Q: A loop tyrosine stands out in this site on a bacterial 8-oxo-dGTP diphosphatase. The target's sequence is: MKISAAIVIEQHKILICQRAGYGSCANLWEFPGGKLEPGETLEECAIRECEEELGIHLKIEKQLAVSTYRYPDREVEITFFLAKRTSGDPVRRVHQKICWVFPSELSNYTFCPADEEIIRQLSNVTL

The starting minibinder, 82 residues long, is: SSKKRRKAFKKALKLQKKELEAQGVPVSINPEAQVPADVEEEDLEILINQFKVLLVDDGMSRKEAKKQKKKLKKEVKKELAQ

This is the structural model for those sequences.
């Protein structure tokens, strides 16, 4: 399964989202994104998912990382893009909570297992 | 009320999961796990929207998942009317 996610940075803070309280990774934190659809690029997927889930428009700056994680029922490959918000205010369409956090604060949140590697990378770099 | 909304959502979700499984569509969603105790009106829409996301993650097409989300919303309204 190919997934595209956005590391949205604004004023040194990163946008993070809490998943709803049922289904996979219920109540865990994630970066916004979703499953790649036929006929789109990974960048288009990240842009579309952030528009759909949060109502924000993005400018993709670069591909930051690719992570693979094996859940019991599937293997996911997540491509993370560094992005800037160009318009829109984030709204809770599918998420319980939405937060802007400094990289040093990421350890205060329990993330989906597939996001743990990018968290370590973000904690070790200056953005 | 928040309690009534929670019950209606859970009941509707169970019914729709049962229907999908009867059609041979695997559904990994557990409607009993982790549904918040308090469900305000805004939260109900978020829970319904998440259903589409989870179905797409399980391999359903976006078109079919949207149809299933609409069915869930309709069933939730029906349960709330009782």
């Amino acid at each position: 399964m190919k997934i595209s996610a956005a590391i949205v940075i604004e004023q040194h803070k990163i946008l993070i989202c809490q998943r709803a309280g049922y289904g996979s990774c219920a109540n865990l934190w994630e970066f916004p994104g979703g499953k790649l659809e036929p006929g789109e690029t990974l960048e288009e997927c990240a842009i579309r998912e952030c528009e759909e889930e949060l109502g924000i428009h993005l400018k993709i700056e670069k591909q930051l990382a690719v992570s693979t994680y094996r859940y019991p029922d599937r293997e996911v490959e997540i491509t993370f893009f560094l992005a800037k918000r160009t318009s829109g205010d984030p709204v809770r369409r599918v998420h319980q909570k939405i937060c802007w956090v400094f990289p040093s604060e990421l350890s205060n949140y329990t993330f989906c297992p597939a996001d743990e590697e990018i968290i370590r990378q973000l904690s070790n770099v200056t953005l | 009320s928040s309690k009534k909304r929670r019950k209606a959502f859970k009941k509707a979700l169970k019914l729709q999961k049962k229907e999908l499984e009867a059609q041979g569509v695997p559904v990994s969603i557990n409607p009993e796990a982790q549904v918040p105790a308090d469900v305000e009106e805004e939260d109900l829409e978020i829970l319904i929207n998440q259903f589409k996301v989870l179905l797409v993650d399980d391999g359903m097409s976006r078109k079919e998942a949207k149809k299933q989300k609409k069915k869930l919303k309709k069933e939730v309204k029906k349960e709330l009317a009782q």

How do they meet?

A: That tyrosine, target Tyr22, is surrounded by binder Phe9, Leu13, Ile29, Leu47, Gln50 and Leu54. The binder's second helix supplies most of the interface, including salt bridges to target Arg74 and Arg92. All structures here are computer models, and the binding effects are predicted from them rather than measured. Each mutant is compared with the template, the best design so far.

Q: Should I prioritize binder Val56 to Glu?

A: No, predicted binding falls. Val56, in the second helix, rests against target Lys35 and hydrogen-bonds to it through the backbone. Glutamate loses both contacts and sits near target Glu37, which may repel it. Binder Phe9 and Leu13 also leave target Tyr22, so the cost may not be purely local.

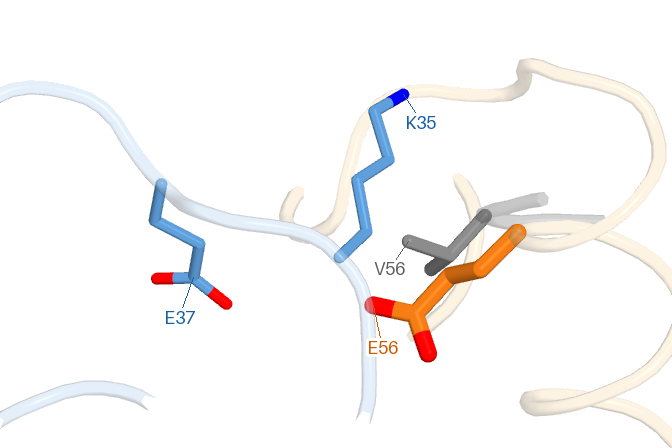
Binder Val56 to Glu, with the old side chain gray, the new one orange, and target Lys35 and Glu37 blue. These views use one predicted model apiece and draw its polar contacts as dashes; the description keeps to bonds found in a majority of the models.

Q: True or false: Gln34 to Lys with Gly59 to Glu weakens binding.

A: True, predicted binding is far weaker. Both are binder loop residues, with Gln34 grazing target Gly21 and Tyr22, and Gly59 grazing target Lys35. The mutant cannot be placed reliably, so contacts do not explain the loss.

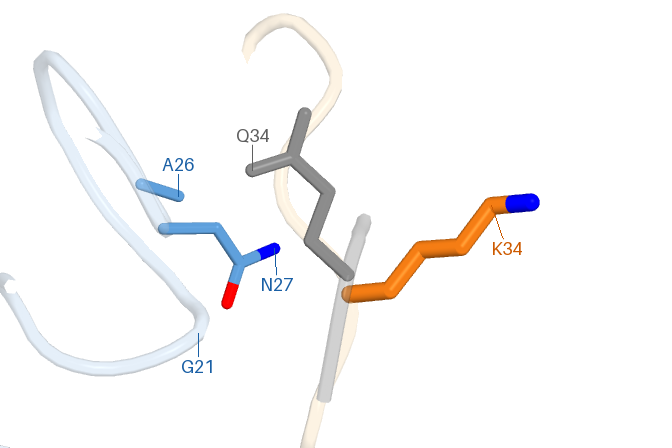
Gln34 to Lys, overlaid on the template's pose near target Gly21, Ala26 and Asn27.

Q: Is Ile46 to His with Val56 to Phe deleterious?

A: Yes, severely so in the prediction. Binder Ile46, in the second helix, nestles against target Arg92, Val94 and His95, while Val56 meets target Lys35. Rings may fit poorly where branched side chains sit, but the mutant's arrangement is uncertain and neither mutation is isolated.

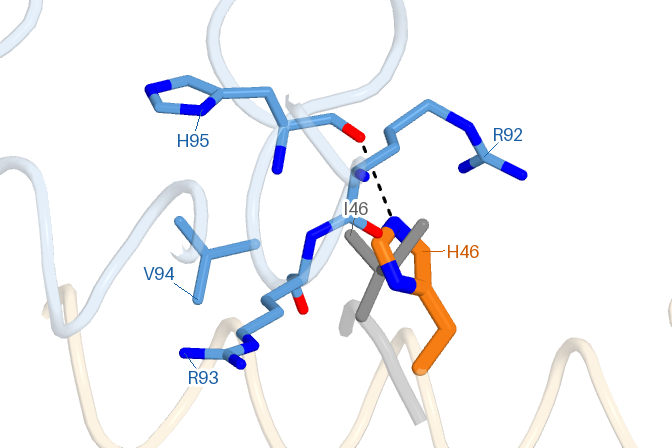
Ile46 to His beside target Arg92, Arg93, Val94 and His95.

Q: Evaluate Gln34 to Glu with Val35 to Glu: better, worse or equivalent?

A: A worse binder, as modelled. Both original residues lightly brush target Gly21 and Tyr22. Adjacent negative charges might be costly beside that uncharged patch, though no dependable structure supports this.

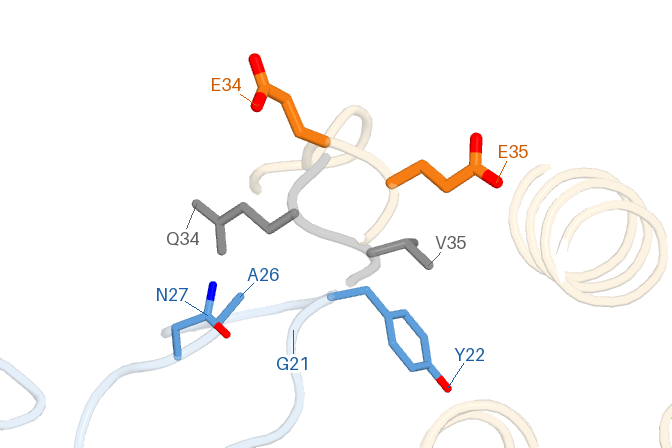
Gln34 to Glu and Val35 to Glu, overlaid on the template's pose near target Gly21, Tyr22 and Asn27.

Q: Gain, loss or no change from Gln50 to Val with Leu54 to Ser?

A: A predicted loss. Binder position 50 keeps target Tyr22 and trades Ala20 for Val94. Leu54 covers target Tyr22 and Gly23, whereas serine makes no lasting contact. Losing that nonpolar cover is a plausible cause, although either mutation could contribute.

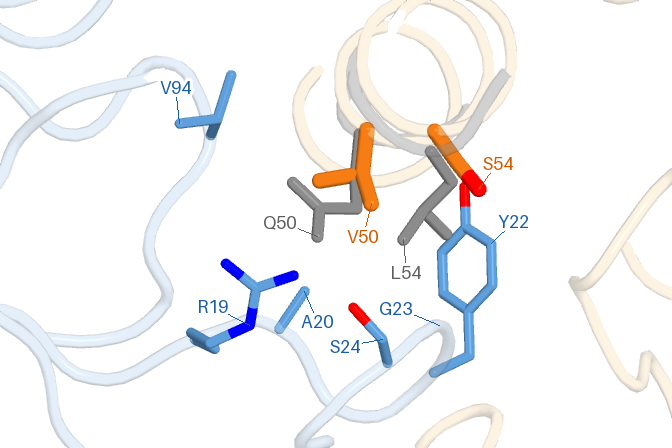
Gln50 to Val and Leu54 to Ser among target Ala20, Tyr22, Gly23 and Val94.

Q: Is Ala33 to Ser predicted to improve on the template?

A: No, it is roughly equal. Either small residue in this binder loop only skims target Gly21 and Tyr22, and the added hydroxyl finds no steady partner on the target. The starting design remains the template.

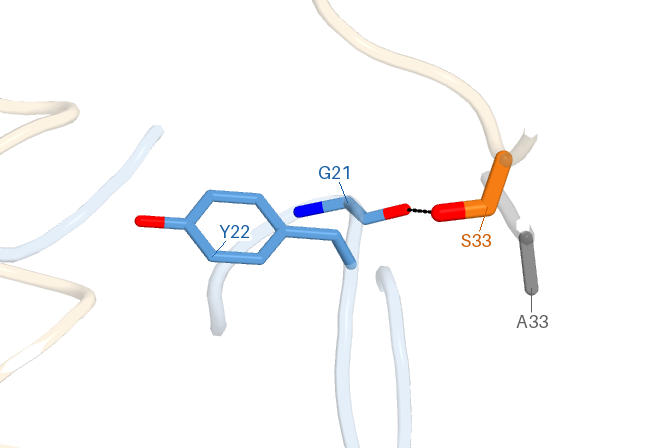
Ala33 to Ser near target Gly21 and Tyr22.

Q: Should I prioritize Ala33 to Ser with Gln34 to Leu?

A: Yes, predicted binding rises, and both mutations enter the template. Glancing contacts become definite: Ser33 hydrogen-bonds to the backbone of target Gly21, and Leu34 lies against target Tyr22, although binder Asp58 loses its salt bridge to target Arg74. Since serine alone is neutral, leucine seems to make the difference, perhaps by settling the loop where serine can bond.

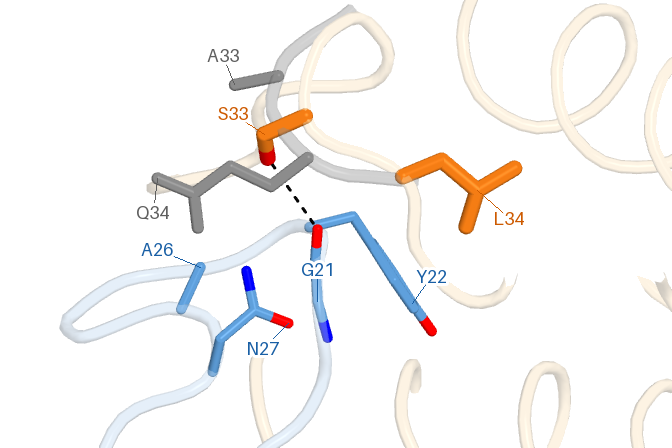
Ala33 to Ser and Gln34 to Leu with target Gly21, Tyr22, Ala26 and Asn27.

Q: True or false: Arg62 to Met weakens binding.

A: True, it is predicted to be much weaker. Arg62, in the binder's third helix, lies along target Glu37 and forms a salt bridge with target Glu52, despite the target's Arg48 nearby. The mutant has no trustworthy placement, but uncharged methionine cannot make that bridge, which probably matters.

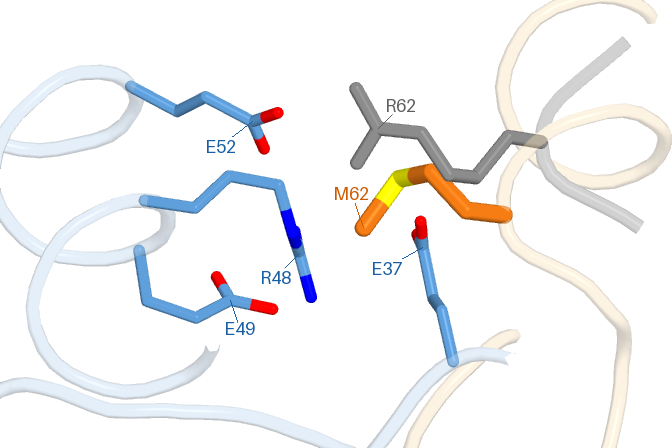
Arg62 to Met near target Glu37, Arg48 and Glu52.

Q: Is Leu54 to Val deleterious?

A: No, it is predicted to be advantageous, and Val54 joins the template. Valine keeps leucine's contacts with target Tyr22 and Gly23. Binder Ser28 now reaches target Ser24, while binder Leu47 stops packing against Tyr22. A shorter but still nonpolar side chain may let the target loop sit more snugly.

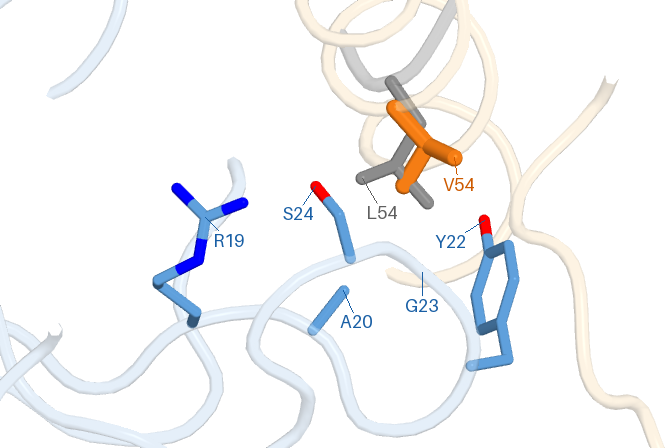
Leu54 to Val beside target Tyr22, Gly23 and Ser24.

Q: Evaluate Val56 to Glu on this template: better, worse or equivalent?

A: Equivalent in the prediction, so Val56 stays. Glutamate again gives up packing against target Lys35 and approaches target Glu37, but now the backbone of binder Met60 hydrogen-bonds to Lys35, possibly compensating. A mutation's effect can depend on the design around it.

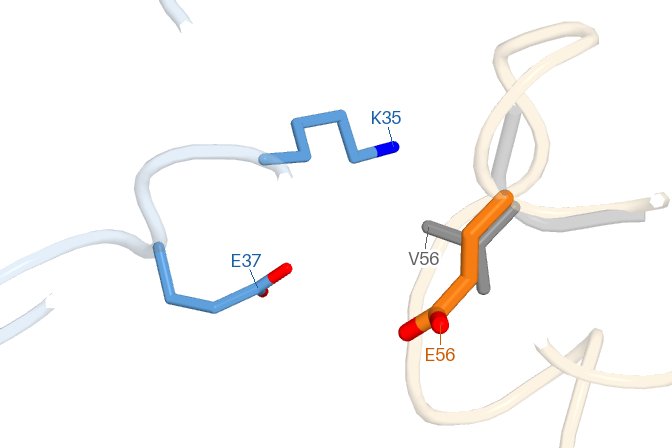
Val56 to Glu near target Lys35 and Glu37.

Q: Gain, loss or no change from Ile29 to Val with Val35 to Phe?

A: A large predicted loss. Binder position 29 meets target Tyr22 more fully, while position 35 shifts from target Gln96 to Gly21. Binder Ser28 loses target Ser24, and binder Gln50 loses its packing and hydrogen bond with target Val94. The bulky ring may displace the binder, though its effect is not isolated.

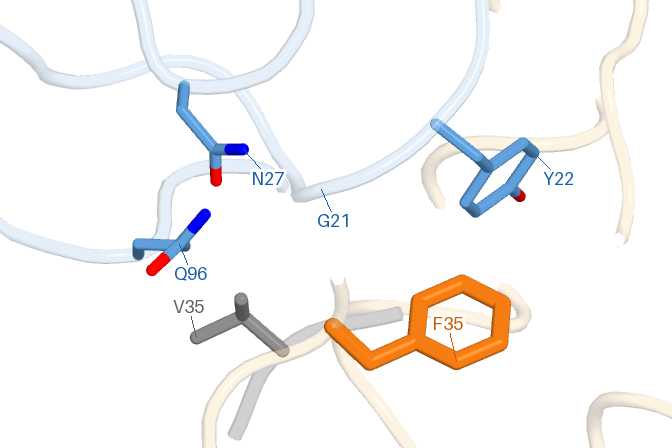
Val35 to Phe among target Gly21, Tyr22, Asn27 and Gln96.

Q: Is Val35 to Ile with Val54 to Thr an improvement on the template?

A: No, it is modelled as a big step backward. Binder position 35 moves from target Gln96 to Asn27, and Thr54 scarcely reaches target Tyr22 and Gly23. Binder Gln50 again loses target Val94. Threonine resembles valine in shape, so its polarity may be at fault, but Ile35 could be too.

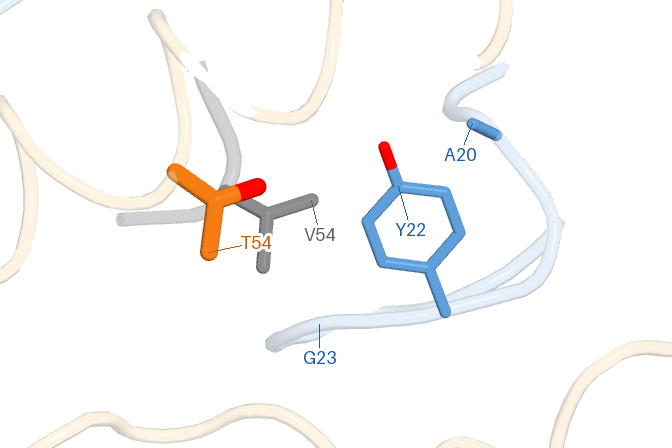
Val54 to Thr beside target Ala20, Tyr22 and Gly23.

Q: Should I prioritize Leu13 to Ala with Val56 to Leu?

A: No, expected binding falls sharply. Leu13, in the binder's first helix, leans on target Tyr22, and Val56 on target Lys35. Alanine may leave the tyrosine less enclosed, but without a credible model of this complex the cause stays open.

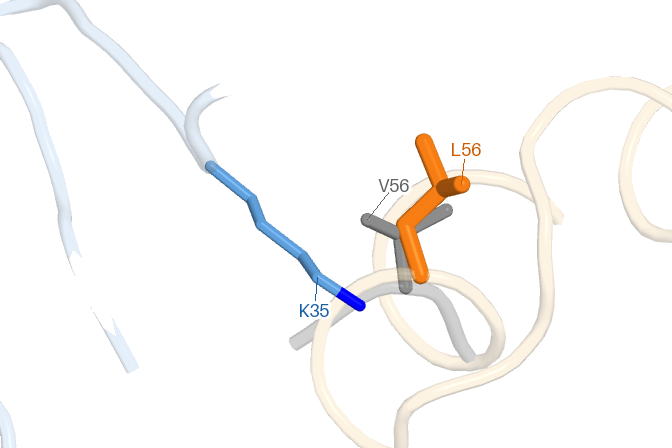
Val56 to Leu beside target Lys35.

Q: True or false: Ala37 to Glu with Val56 to Glu weakens binding.

A: False, predicted binding strengthens, and the template takes both. Glu56 again leaves target Lys35 for the vicinity of target Glu37, while binder Met60 bonds to Lys35. The binder's own position 37, in a loop, has no stable target contact before or after. Glu56 alone is neutral on the same template, which points to Ala37 to Glu or the combination, but the contacts do not explain the gain.

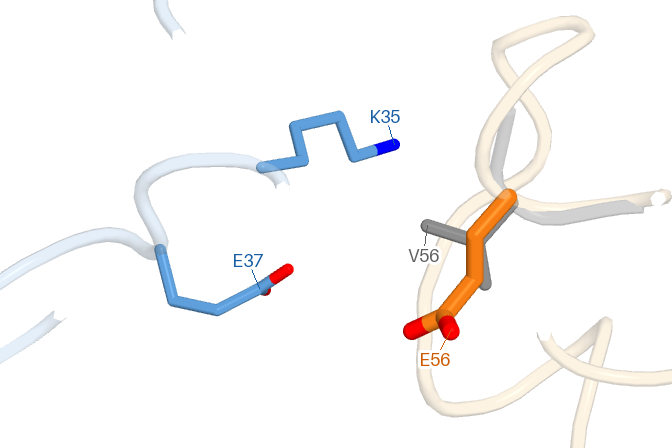
Val56 to Glu with target Lys35 and Glu37.

Q: Is Ser33 to Tyr with Ile46 to Tyr deleterious?

A: Yes, it is predicted to be highly deleterious. In this template, Ser33 only brushes target Gly21 and Tyr22, while Ile46 fits against target Arg92, Arg93 and Val94. Large rings might crowd either spot, but the mutant's position is unresolved.

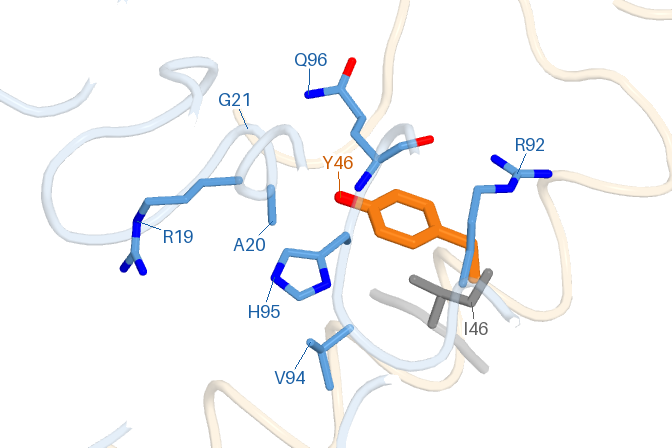
Ile46 to Tyr near target Arg92, Val94 and His95.

Q: Evaluate Ser28 to Thr with Val54 to Phe: better, worse or equivalent?

A: A far worse binder, by prediction. Ser28 contacts target Ser24, and Val54 sits against target Tyr22 and Gly23. Both mutations add bulk along the same target loop, which may lack room, though no convincing bound structure emerges to show it.

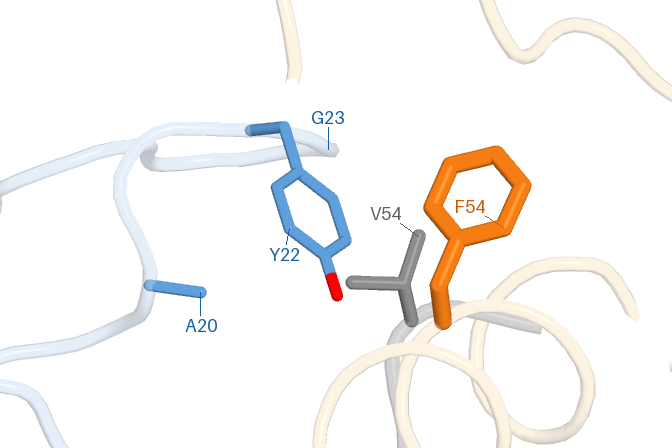
Val54 to Phe beside target Ala20, Tyr22 and Gly23.

Q: Gain, loss or no change from Ser33 to Ala with Val54 to Ala?

A: A large computed loss. Binder position 33 stays in faint contact with target Gly21 and Tyr22, while Ala54 loses Tyr22 and hardly reaches Gly23. Alanine is probably too small to replace valine here, though removing the serine hydroxyl may also count.

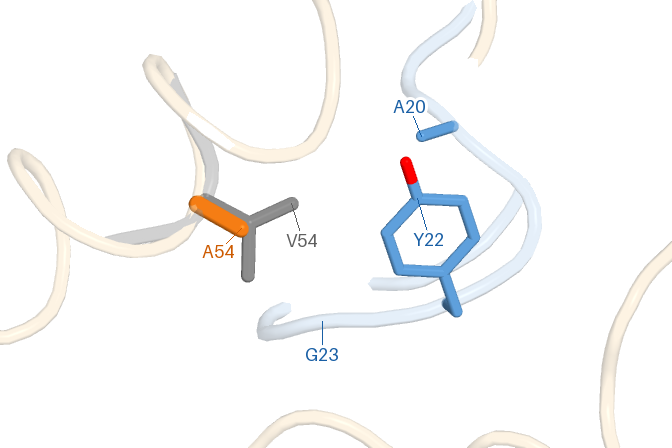
Val54 to Ala beside target Ala20, Tyr22 and Gly23.

Q: Is Leu34 to Glu with Ile46 to Arg an improvement on the template?

A: No, it is a major predicted setback. Leu34 touches target Asn27 in this template, whereas glutamate meets target Tyr22 and hydrogen-bonds to the Gly23 backbone. Arg46 keeps isoleucine's packing partners but brings positive charge close to target Arg92, which loses its salt bridge with binder Asp43. Binder Leu13 and Asn30 also lose contacts with Tyr22. Repulsion is a plausible cause, but the mutations' effects cannot be separated.

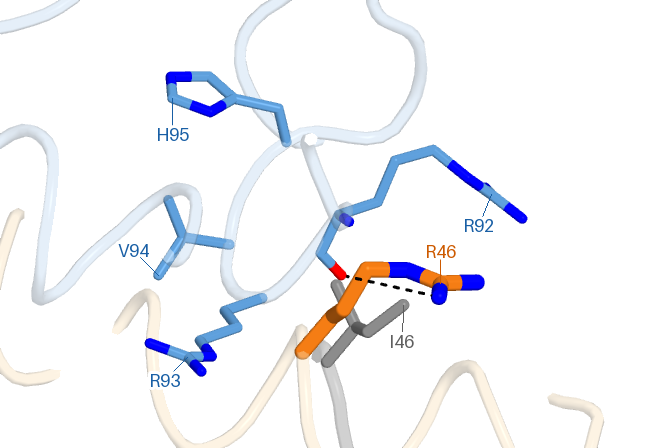
Ile46 to Arg beside target Arg92, Arg93, Val94 and His95.

Q: Which design is best overall?

A: The one combining Ala33 to Ser, Gln34 to Leu, Ala37 to Glu, Leu54 to Val and Val56 to Glu. It is predicted to bind far better than the start, with a confidently modelled interface. Its sequence is: SSKKRRKAFKKALKLQKKELEAQGVPVSINPESLVPEDVEEEDLEILINQFKVVLEDDGMSRKEAKKQKKKLKKEVKKELAQ

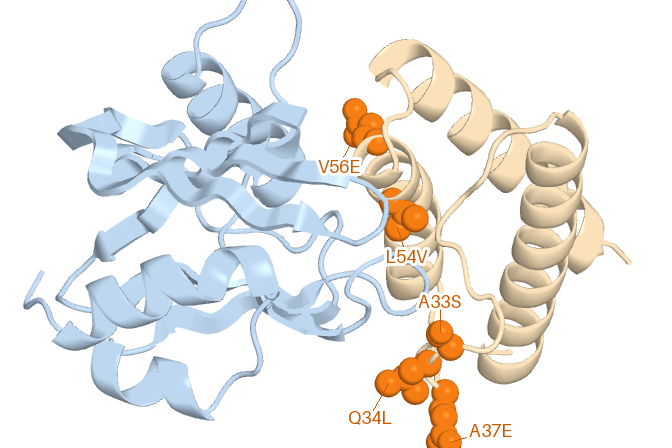
The whole final complex, with the target pale blue, the binder pale orange and the side chains that differ from the start as orange spheres.

Q: What does this target want from a binder?

A: The predictions favor enclosing target Tyr22 with binder Phe9, Leu13, Gln50 and Val54, backed by hydrogen bonds from the backbones of Asn30, Leu47 and Phe51. Position 54 does best with compact, nonpolar valine, and the binder loop with Leu34 beside Ser33. Along target Arg92 to Val94, the favored design has aliphatic Ile46, acidic Asp43 and hydrogen-bonding Asn49 and Gln50. Binder Asp57 pairs with target Arg19, and binder Arg62 with target Glu52. Glutamates at binder positions 37 and 56 are favored together, though Glu56 alone is not.

The predictions argue against replacing Arg62 with a neutral residue. Less certainly, because these mutations come in pairs, they disfavor polar, tiny or aromatic residues at binder position 54, rings or positive charge at 46, charge at 34, and larger side chains at 35.